Interviewer: What chemical problem does this site on the Co-chaperone DjlA N-terminal domain-containing protein from Campylobacterota pose for a nanobody?

Designer: Its helices expose aromatic and aliphatic side chains right beside charged and polar ones. A binder has to cover the greasy surface while leaving the polar groups either a partner or access to water. All the structures and binding outcomes here come from computation, and none is measured.

Interviewer: The target sequence is: MEKKIKESVGTLLAHIIKVDHRDIEKEAPLFCKIMGQDFDCSPEEAKAFLYKIKDEEYDLDRHIEIINQALCDDKLSKFHLLEQLNHIIYSDDISEEDYKIFEDIKNKLFECDK

The starting nanobody is: QVQLQESGGGLVQPGGSLRLSCAASGFTFSSFLMSWVRQAPGEGREWVSDITSFGNGPLYADSVKGRFTIARDNVKNTLYLLMDSLKSDDTAVYYCARIPLGLFRFRRRYDHWGQGTQVTVSS

Predicted starting complex, target first:
Amino acid sequence: MEKKIKESVGTLLAHIIKVDHRDIEKEAPLFCKIMGQDFDCSPEEAKAFLYKIKDEEYDLDRHIEIINQALCDDKLSKFHLLEQLNHIIYSDDISEEDYKIFEDIKNKLFECDK
Amino acid sequence: QVQLQESGGGLVQPGGSLRLSCAASGFTFSSFLMSWVRQAPGEGREWVSDITSFGNGPLYADSVKGRFTIARDNVKNTLYLLMDSLKSDDTAVYYCARIPLGLFRFRRRYDHWGQGTQVTVSS
Repeated sequence: MEKKIKESVGTLLAHIIKVDHRDIEKEAPLFCKIMGQDFDCSPEEAKAFLYKIKDEEYDLDRHIEIINQALCDDKLSKFHLLEQLNHIIYSDDISEEDYKIFEDIKNKLFECDK
Repeated sequence: QVQLQESGGGLVQPGGSLRLSCAASGFTFSSFLMSWVRQAPGEGREWVSDITSFGNGPLYADSVKGRFTIARDNVKNTLYLLMDSLKSDDTAVYYCARIPLGLFRFRRRYDHWGQGTQVTVSS
């Protein structure tokens, strides 16, 4: 189950790094540590993914939907995901947009009321 | 050793307010997600509220949403539950509980509990 959603979880967590234009070399160790809790992750893999996300357009809402489908009514799994998003947000300078992004992601993850 | 100690319960009239506290020691409180869980007489434990280790993103059970507020002070190592507009249905022992670390491991239960504090709402 967890491995089916690896790309979507990675995209969700990397989103802050992209929109804030954070230093990928600086953030990659934390990103890899977080992803490595439940997925395979090497430092080289983490940097490659972050550089890919920097240059690509993606649909964040689609990735959130994939996560919701995989986690269903698993509130605690979704809450742990928010916790990991916080670790990335607070690892560097925080923008006003980061607070909005966090709240938007939280609302979408828990929107289904199940 | 991990210790969680609740306080602030008591007897209150309907519509009244209480603030529960949970003093944490023996672990890095600021690293853990925390919960309030309650148990009414003769019933199972009912989840009340969760808060992230950073103090943001609270979640509430529908039965308490809009009336209860969860908060934490990571300097004082204390978890709070601010209860307003109390009803007789809120009568229960309230426990603070620690959620284990790890992404996707939480389906397992809370790993440590406090002793509980009694809240009684009666007219």

Numbering runs sequentially along each chain, with no antibody scheme. What happens with the binder swap L59->F?

Designer: L59, in CDR2, rests against the target's F79 and F110. The variant ranks worse. It has no reliable pose, so I can only infer that a rigid ring fits less well than leucine.

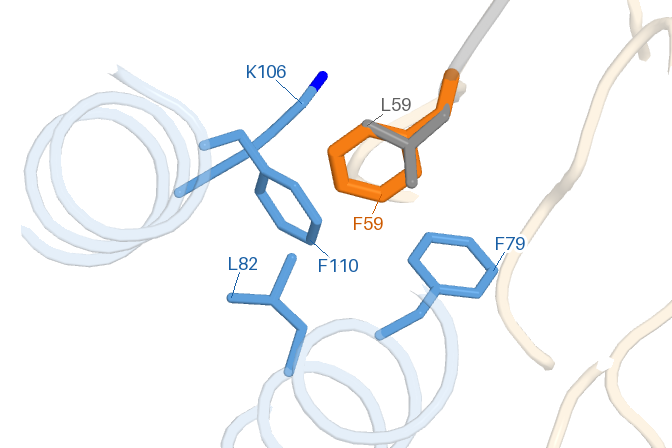
L59->F laid onto the earlier pose near target F79, L82, K106 and F110, with the old side chain gray, the new one orange and target residues blue. Each close-up shows one of several predicted models, with close polar atoms joined by dashes; the description keeps to bonds found in a majority of the models.

Interviewer: And T52->V, in the same loop?

Designer: T52 lies against the target's F79. Predicted affinity decreases, and the binder's placement is uncertain. Valine has nearly threonine's shape, which suggests that the hydroxyl matters.

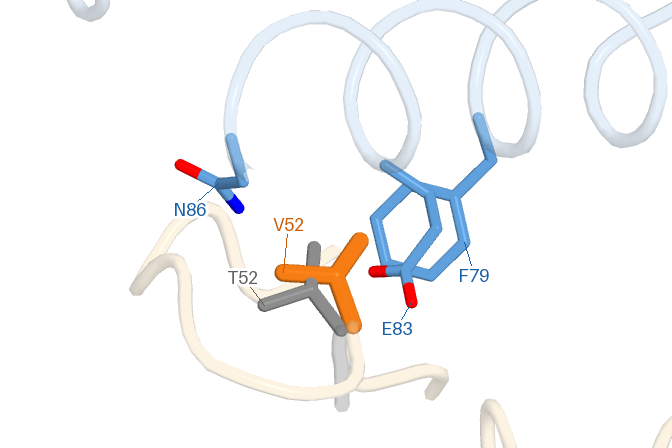
T52->V laid onto the earlier pose near target F79, E83 and N86.

Interviewer: What about F54->R?

Designer: F54, also in CDR2, touches the target's E83, N86, H87 and Y90. This variant ranks better and becomes the parent sequence. The pose shifts, and R54 lies against target E83, with a backbone hydrogen bond to it. Binder T52 also gains a hydrogen bond to E83, while binder L33 and D50 move from target F79 to L76, and L33 leaves E83. A positive side chain plausibly suits the nearby acid.

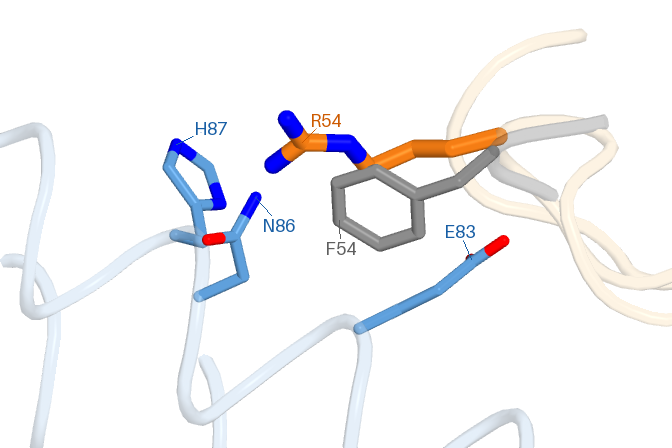
F54->R near target E83, N86 and H87, with the old binder laid onto the new pose.

Interviewer: How does P58->T fare?

Designer: P58, in CDR2, only grazes the target's F79. Predicted affinity increases, so the swap is kept. Threonine grazes F79 just as lightly, and the contacts don't explain the gain. Removing proline's constraint may let the backbone settle better.

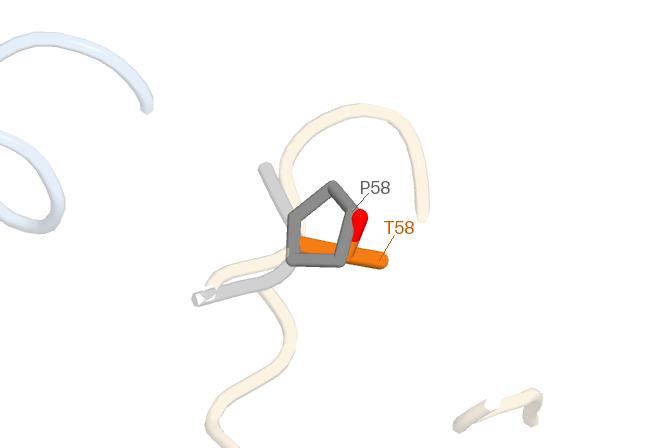
P58->T, with no target residue close enough to be drawn.

Interviewer: What of the pair T52->I/R107->H?

Designer: T52 now touches target F79 and hydrogen-bonds to E83. R107, in CDR3, forms a salt bridge with target D38 and leans on S77, hydrogen-bonding to it. The variant ranks far worse and has no dependable pose. Both swaps could remove polar interactions, so neither can be blamed alone.

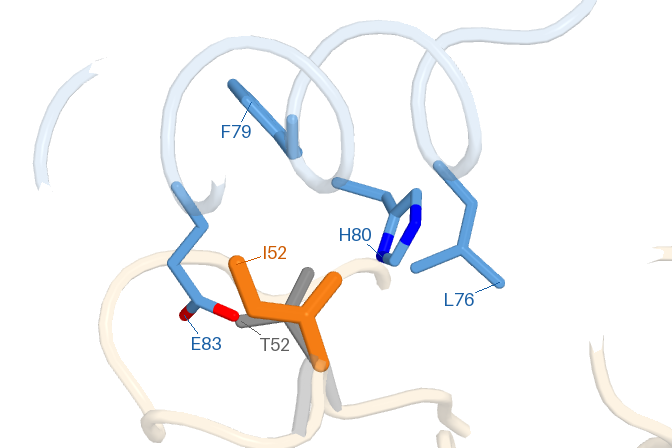
T52->I from the paired variant, laid onto the earlier pose near target L76, F79, H80 and E83.

Interviewer: And L59->D?

Designer: In the parent sequence, L59 sits against the target's K75, L76 and F79. Predicted affinity decreases. Aspartate makes a salt bridge with K75, but that apparently cannot repay the lost nonpolar packing.

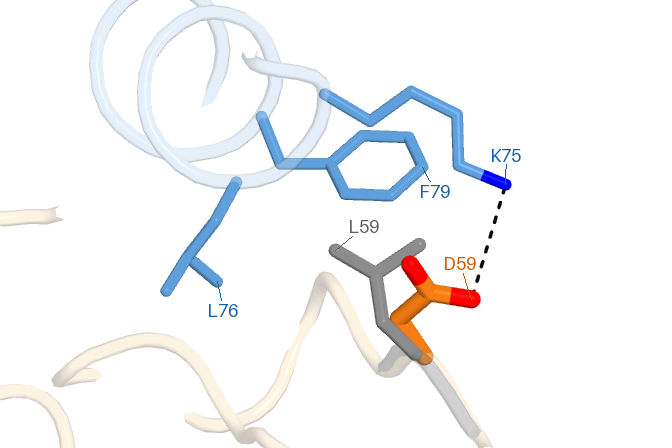
L59->D beside target K75, L76 and F79.

Interviewer: What does T52->D do?

Designer: It replaces the threonine that touches target F79 and hydrogen-bonds to E83. Predicted affinity decreases sharply. No trustworthy pose emerges, though a carboxylate would probably be repelled by E83 and poorly solvated against F79.

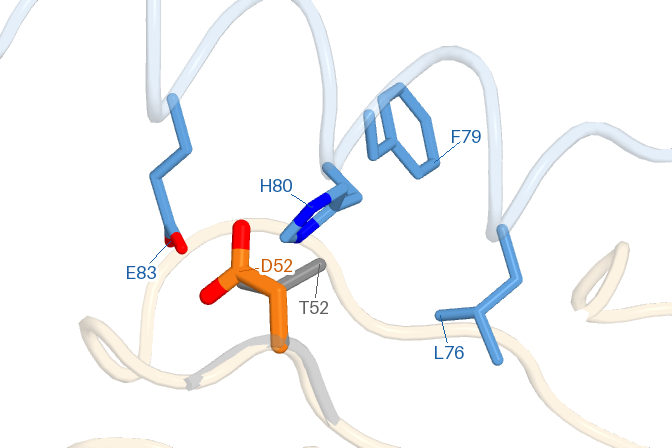
T52->D laid onto the earlier pose near target L76, F79, H80 and E83.

Interviewer: How about L59->F on the current parent sequence?

Designer: The leucine's neighbours here are target K75, L76 and F79. The variant ranks far worse, with its placement unresolved. Phenylalanine is hydrophobic too, so the trouble is probably size or shape.

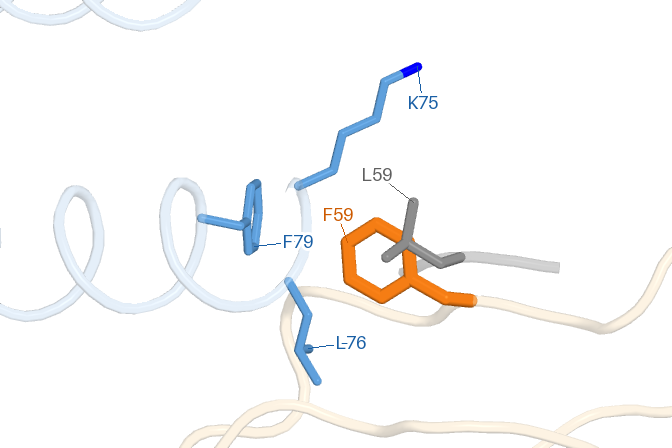
L59->F beside target K75, L76 and F79.

Interviewer: And N56->K?

Designer: N56, in CDR2, touches target E83 and has a backbone hydrogen bond with it. Predicted affinity is essentially unchanged, and the parent sequence keeps asparagine. Lysine preserves both interactions without forming a salt bridge, so in this pose the side chain seems to matter little.

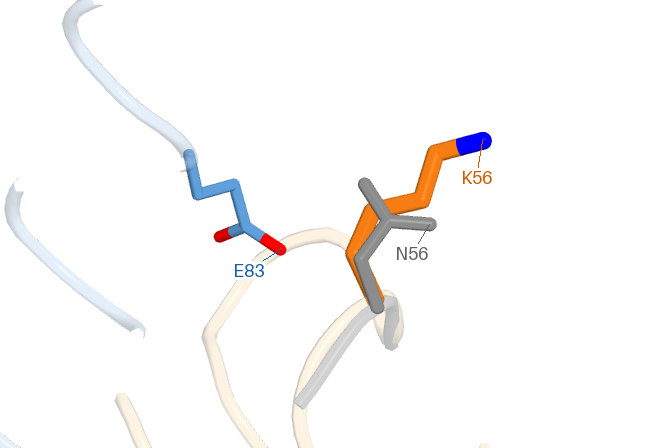
N56->K beside target E83.

Interviewer: What happens next door, with G57->Q?

Designer: G57 just brushes the target's F79 and E83. This one ranks worse. Glutamine does make fuller contact with F79, but confining a long, polar side chain there may cost more than it returns.

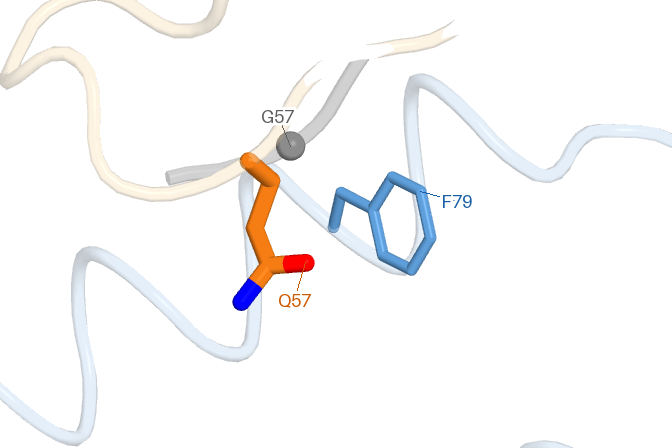
G57->Q beside target F79.

Interviewer: And G57->A?

Designer: We start from the same glycine, at the edge of target F79 and E83. Predicted affinity increases greatly, and this becomes the parent sequence. Alanine settles against F79 and the pose shifts. Binder L33 and D50 return to F79, and L33 regains target E83 while leaving L76 and H80. Binder S31 loses a hydrogen bond to target Q37. A methyl group may fill a small space and steady the loop, though the wider rearrangement could contribute.

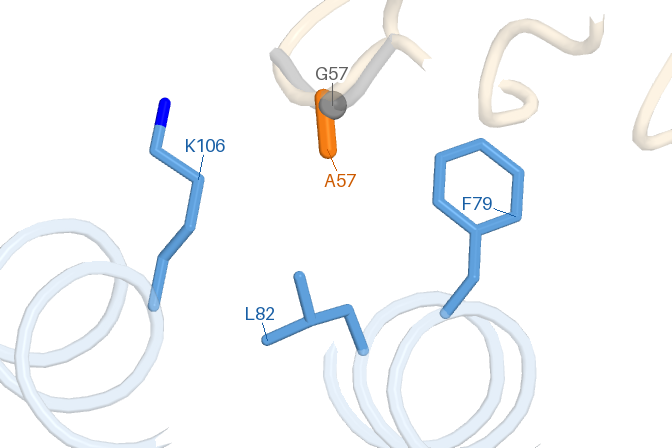
G57->A near target F79, L82 and K106, with the old binder laid onto the new pose.

Interviewer: What does R54->F do in this setting?

Designer: R54 now lies along the target's N86 and Y90. The variant ranks far worse. Phenylalanine touches the same residues, so the contacts leave the difference unexplained. Arginine is favored in both backgrounds, perhaps because its charge suits a partly exposed spot on an acidic target.

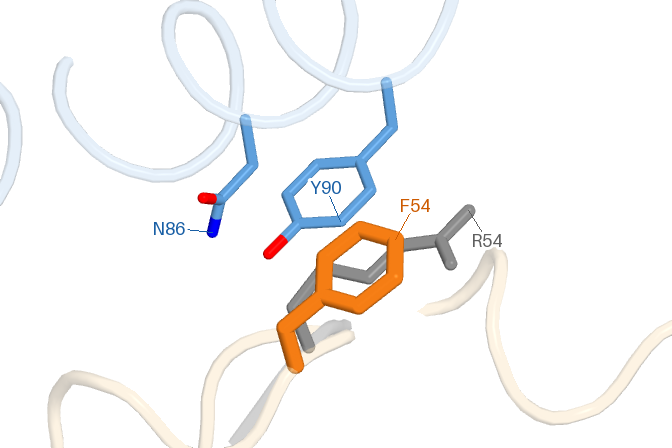
R54->F beside target N86 and Y90.

Interviewer: How does N56->Y fare?

Designer: In this pose N56 hydrogen-bonds to target N86, touches F102 and has a backbone hydrogen bond with K106. There is a large decrease in predicted affinity, and no pose is convincing. Lysine is tolerated in the earlier arrangement, but the position now looks more enclosed, and a bulky ring may disrupt those bonds.

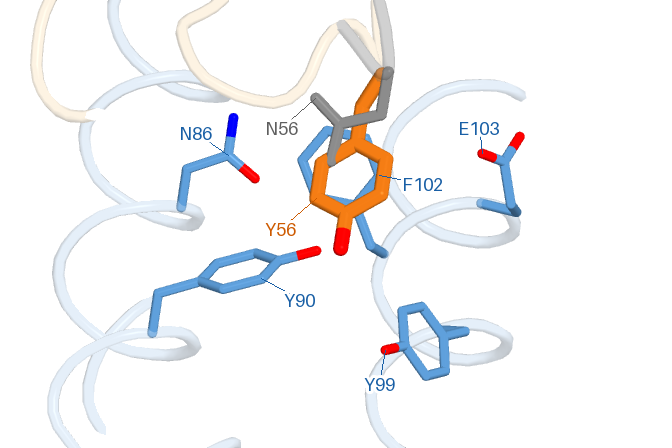
N56->Y laid onto the earlier pose near target N86, Y90, Y99, F102 and E103.

Interviewer: And T52->V on this parent sequence?

Designer: T52 rests on target F79. The variant ranks far worse. Valine touches F79 and E83, while binder L101 loses contact with target H87. Threonine has no hydrogen bond to E83 in this pose, so its hydroxyl may instead support the loop or be an easier neighbour for the acid than a methyl.

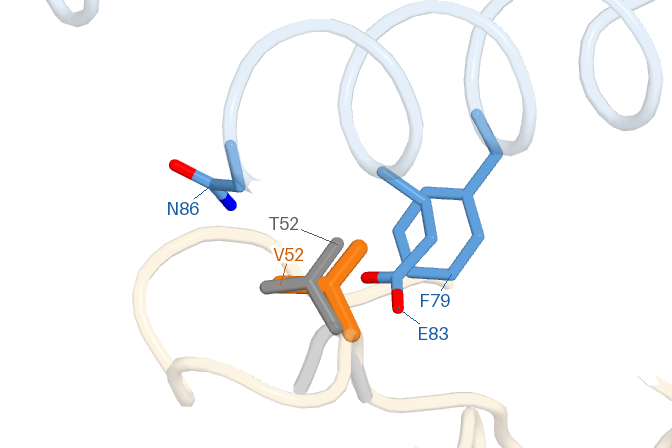
T52->V beside target F79, E83 and N86.

Interviewer: What about L59->R?

Designer: L59 currently contacts the target's K75 and F79. Predicted affinity decreases steeply. The binder cannot be placed with confidence, but arginine would plausibly bring like charge toward K75 while giving up leucine's compact packing.

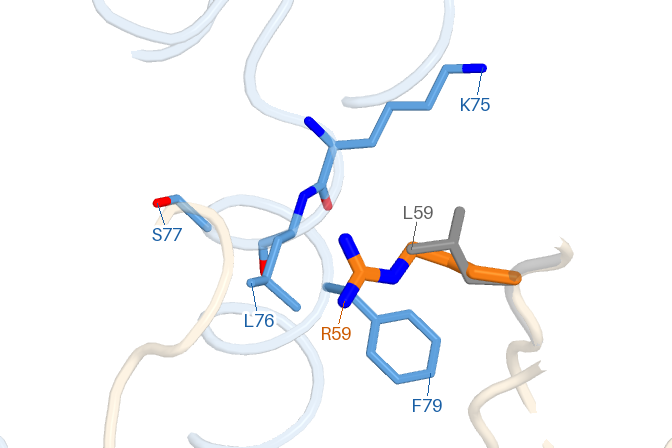
L59->R laid onto the earlier pose near target K75, L76, S77 and F79.

Interviewer: And A57->V?

Designer: A57 sits against target F79. With valine the design ranks far worse and lacks a reliable pose. Taken with glycine and glutamine, this suggests room for a methyl and little more, or a backbone that resists a branched residue.

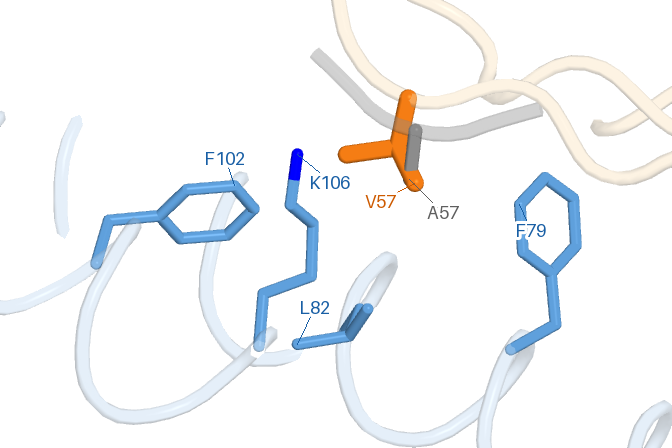
A57->V beside target F79, L82, F102 and K106.

Interviewer: What comes of D50->L/T58->V?

Designer: Both are in CDR2, where D50 contacts target F79 and T58 only skims it. Predicted affinity decreases. Leucine reaches target L76 as well as F79, and valine still skims F79, so lost contact is not the explanation. Either polar group might help organize the binder, but their effects can't be separated.

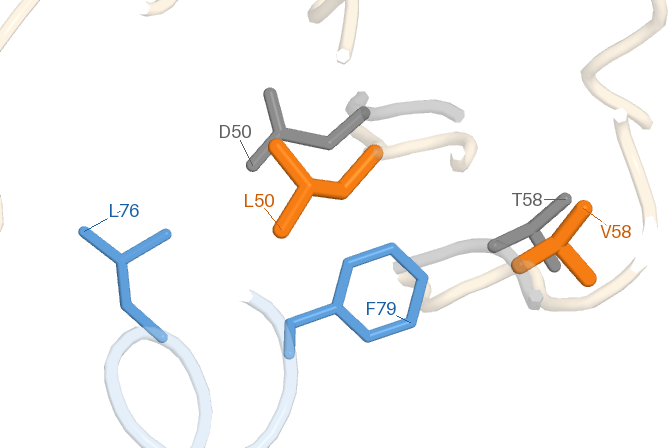
D50->L/T58->V beside target L76 and F79.

Interviewer: And L33->A/F104->K?

Designer: L33, in CDR1, touches target F79 and E83. F104, in CDR3, lies against target D38, F39, S77 and H80, with a backbone hydrogen bond to S77. The variant ranks better, and both swaps are kept. Alanine retains F79 and E83, whereas lysine only brushes target G36, Q37 and D38. Binder A57 loses its contact with F79, and binder L101 its contact with target H87. These thinner contacts don't account for the gain. Lysine may benefit from the acidic D38, or alanine may ease crowding, but neither swap is tested alone.

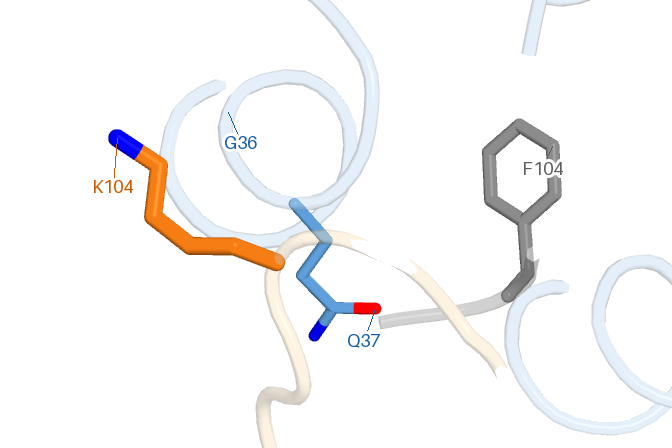
F104->K near target G36 and Q37, with the old binder laid onto the new pose.

Interviewer: Which design ranks best overall?

Designer: The one carrying L33->A/F54->R/G57->A/P58->T/F104->K. It ranks far better than the start, and its predicted interface is confident. Its sequence is: QVQLQESGGGLVQPGGSLRLSCAASGFTFSSFAMSWVRQAPGEGREWVSDITSRGNATLYADSVKGRFTIARDNVKNTLYLLMDSLKSDDTAVYYCARIPLGLKRFRRRYDHWGQGTQVTVSS

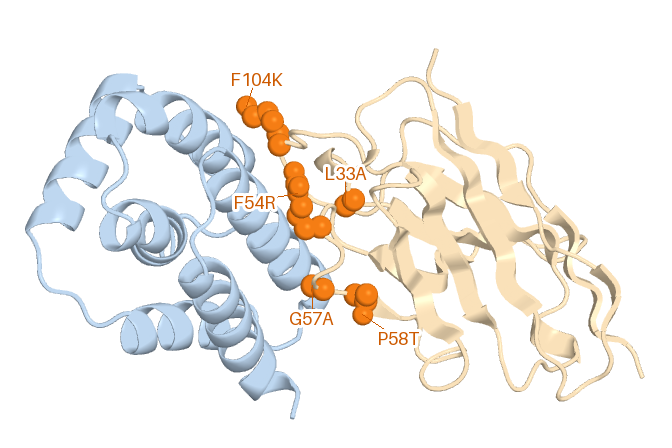
The whole final complex, with the target pale blue, the binder pale orange and side chains that differ from the start as orange spheres.

Interviewer: So what does this target want from a binder?

Designer: The predictions favor modestly sized side chains around the target's F79, supplied by binder A33, D50, T52 and L59. Position 59, which also reaches target K75 and F110, prefers leucine to an aromatic ring or either charge. Position 52 prefers threonine, small and polar but neutral. Alanine is favored at 57, and threonine over proline at 58, possibly for the shape they give the loop.

Beside that patch, the favored contacts are largely made by polar residues. Binder S53 hydrogen-bonds to target E83, binder R54 lies along target N86 and Y90, and binder N56 links target N86, F102 and K106. In CDR3, F106 covers target L76 and H80, and binder R108 also meets L76, though neither position is varied here.

The predictions argue against phenylalanine at binder 54 or 59, tyrosine at 56, larger residues at 57, and an acid or a purely nonpolar side chain at 52. They also warn against judging a swap by added contact alone, since a new salt bridge or more hydrophobic packing can accompany lower predicted affinity.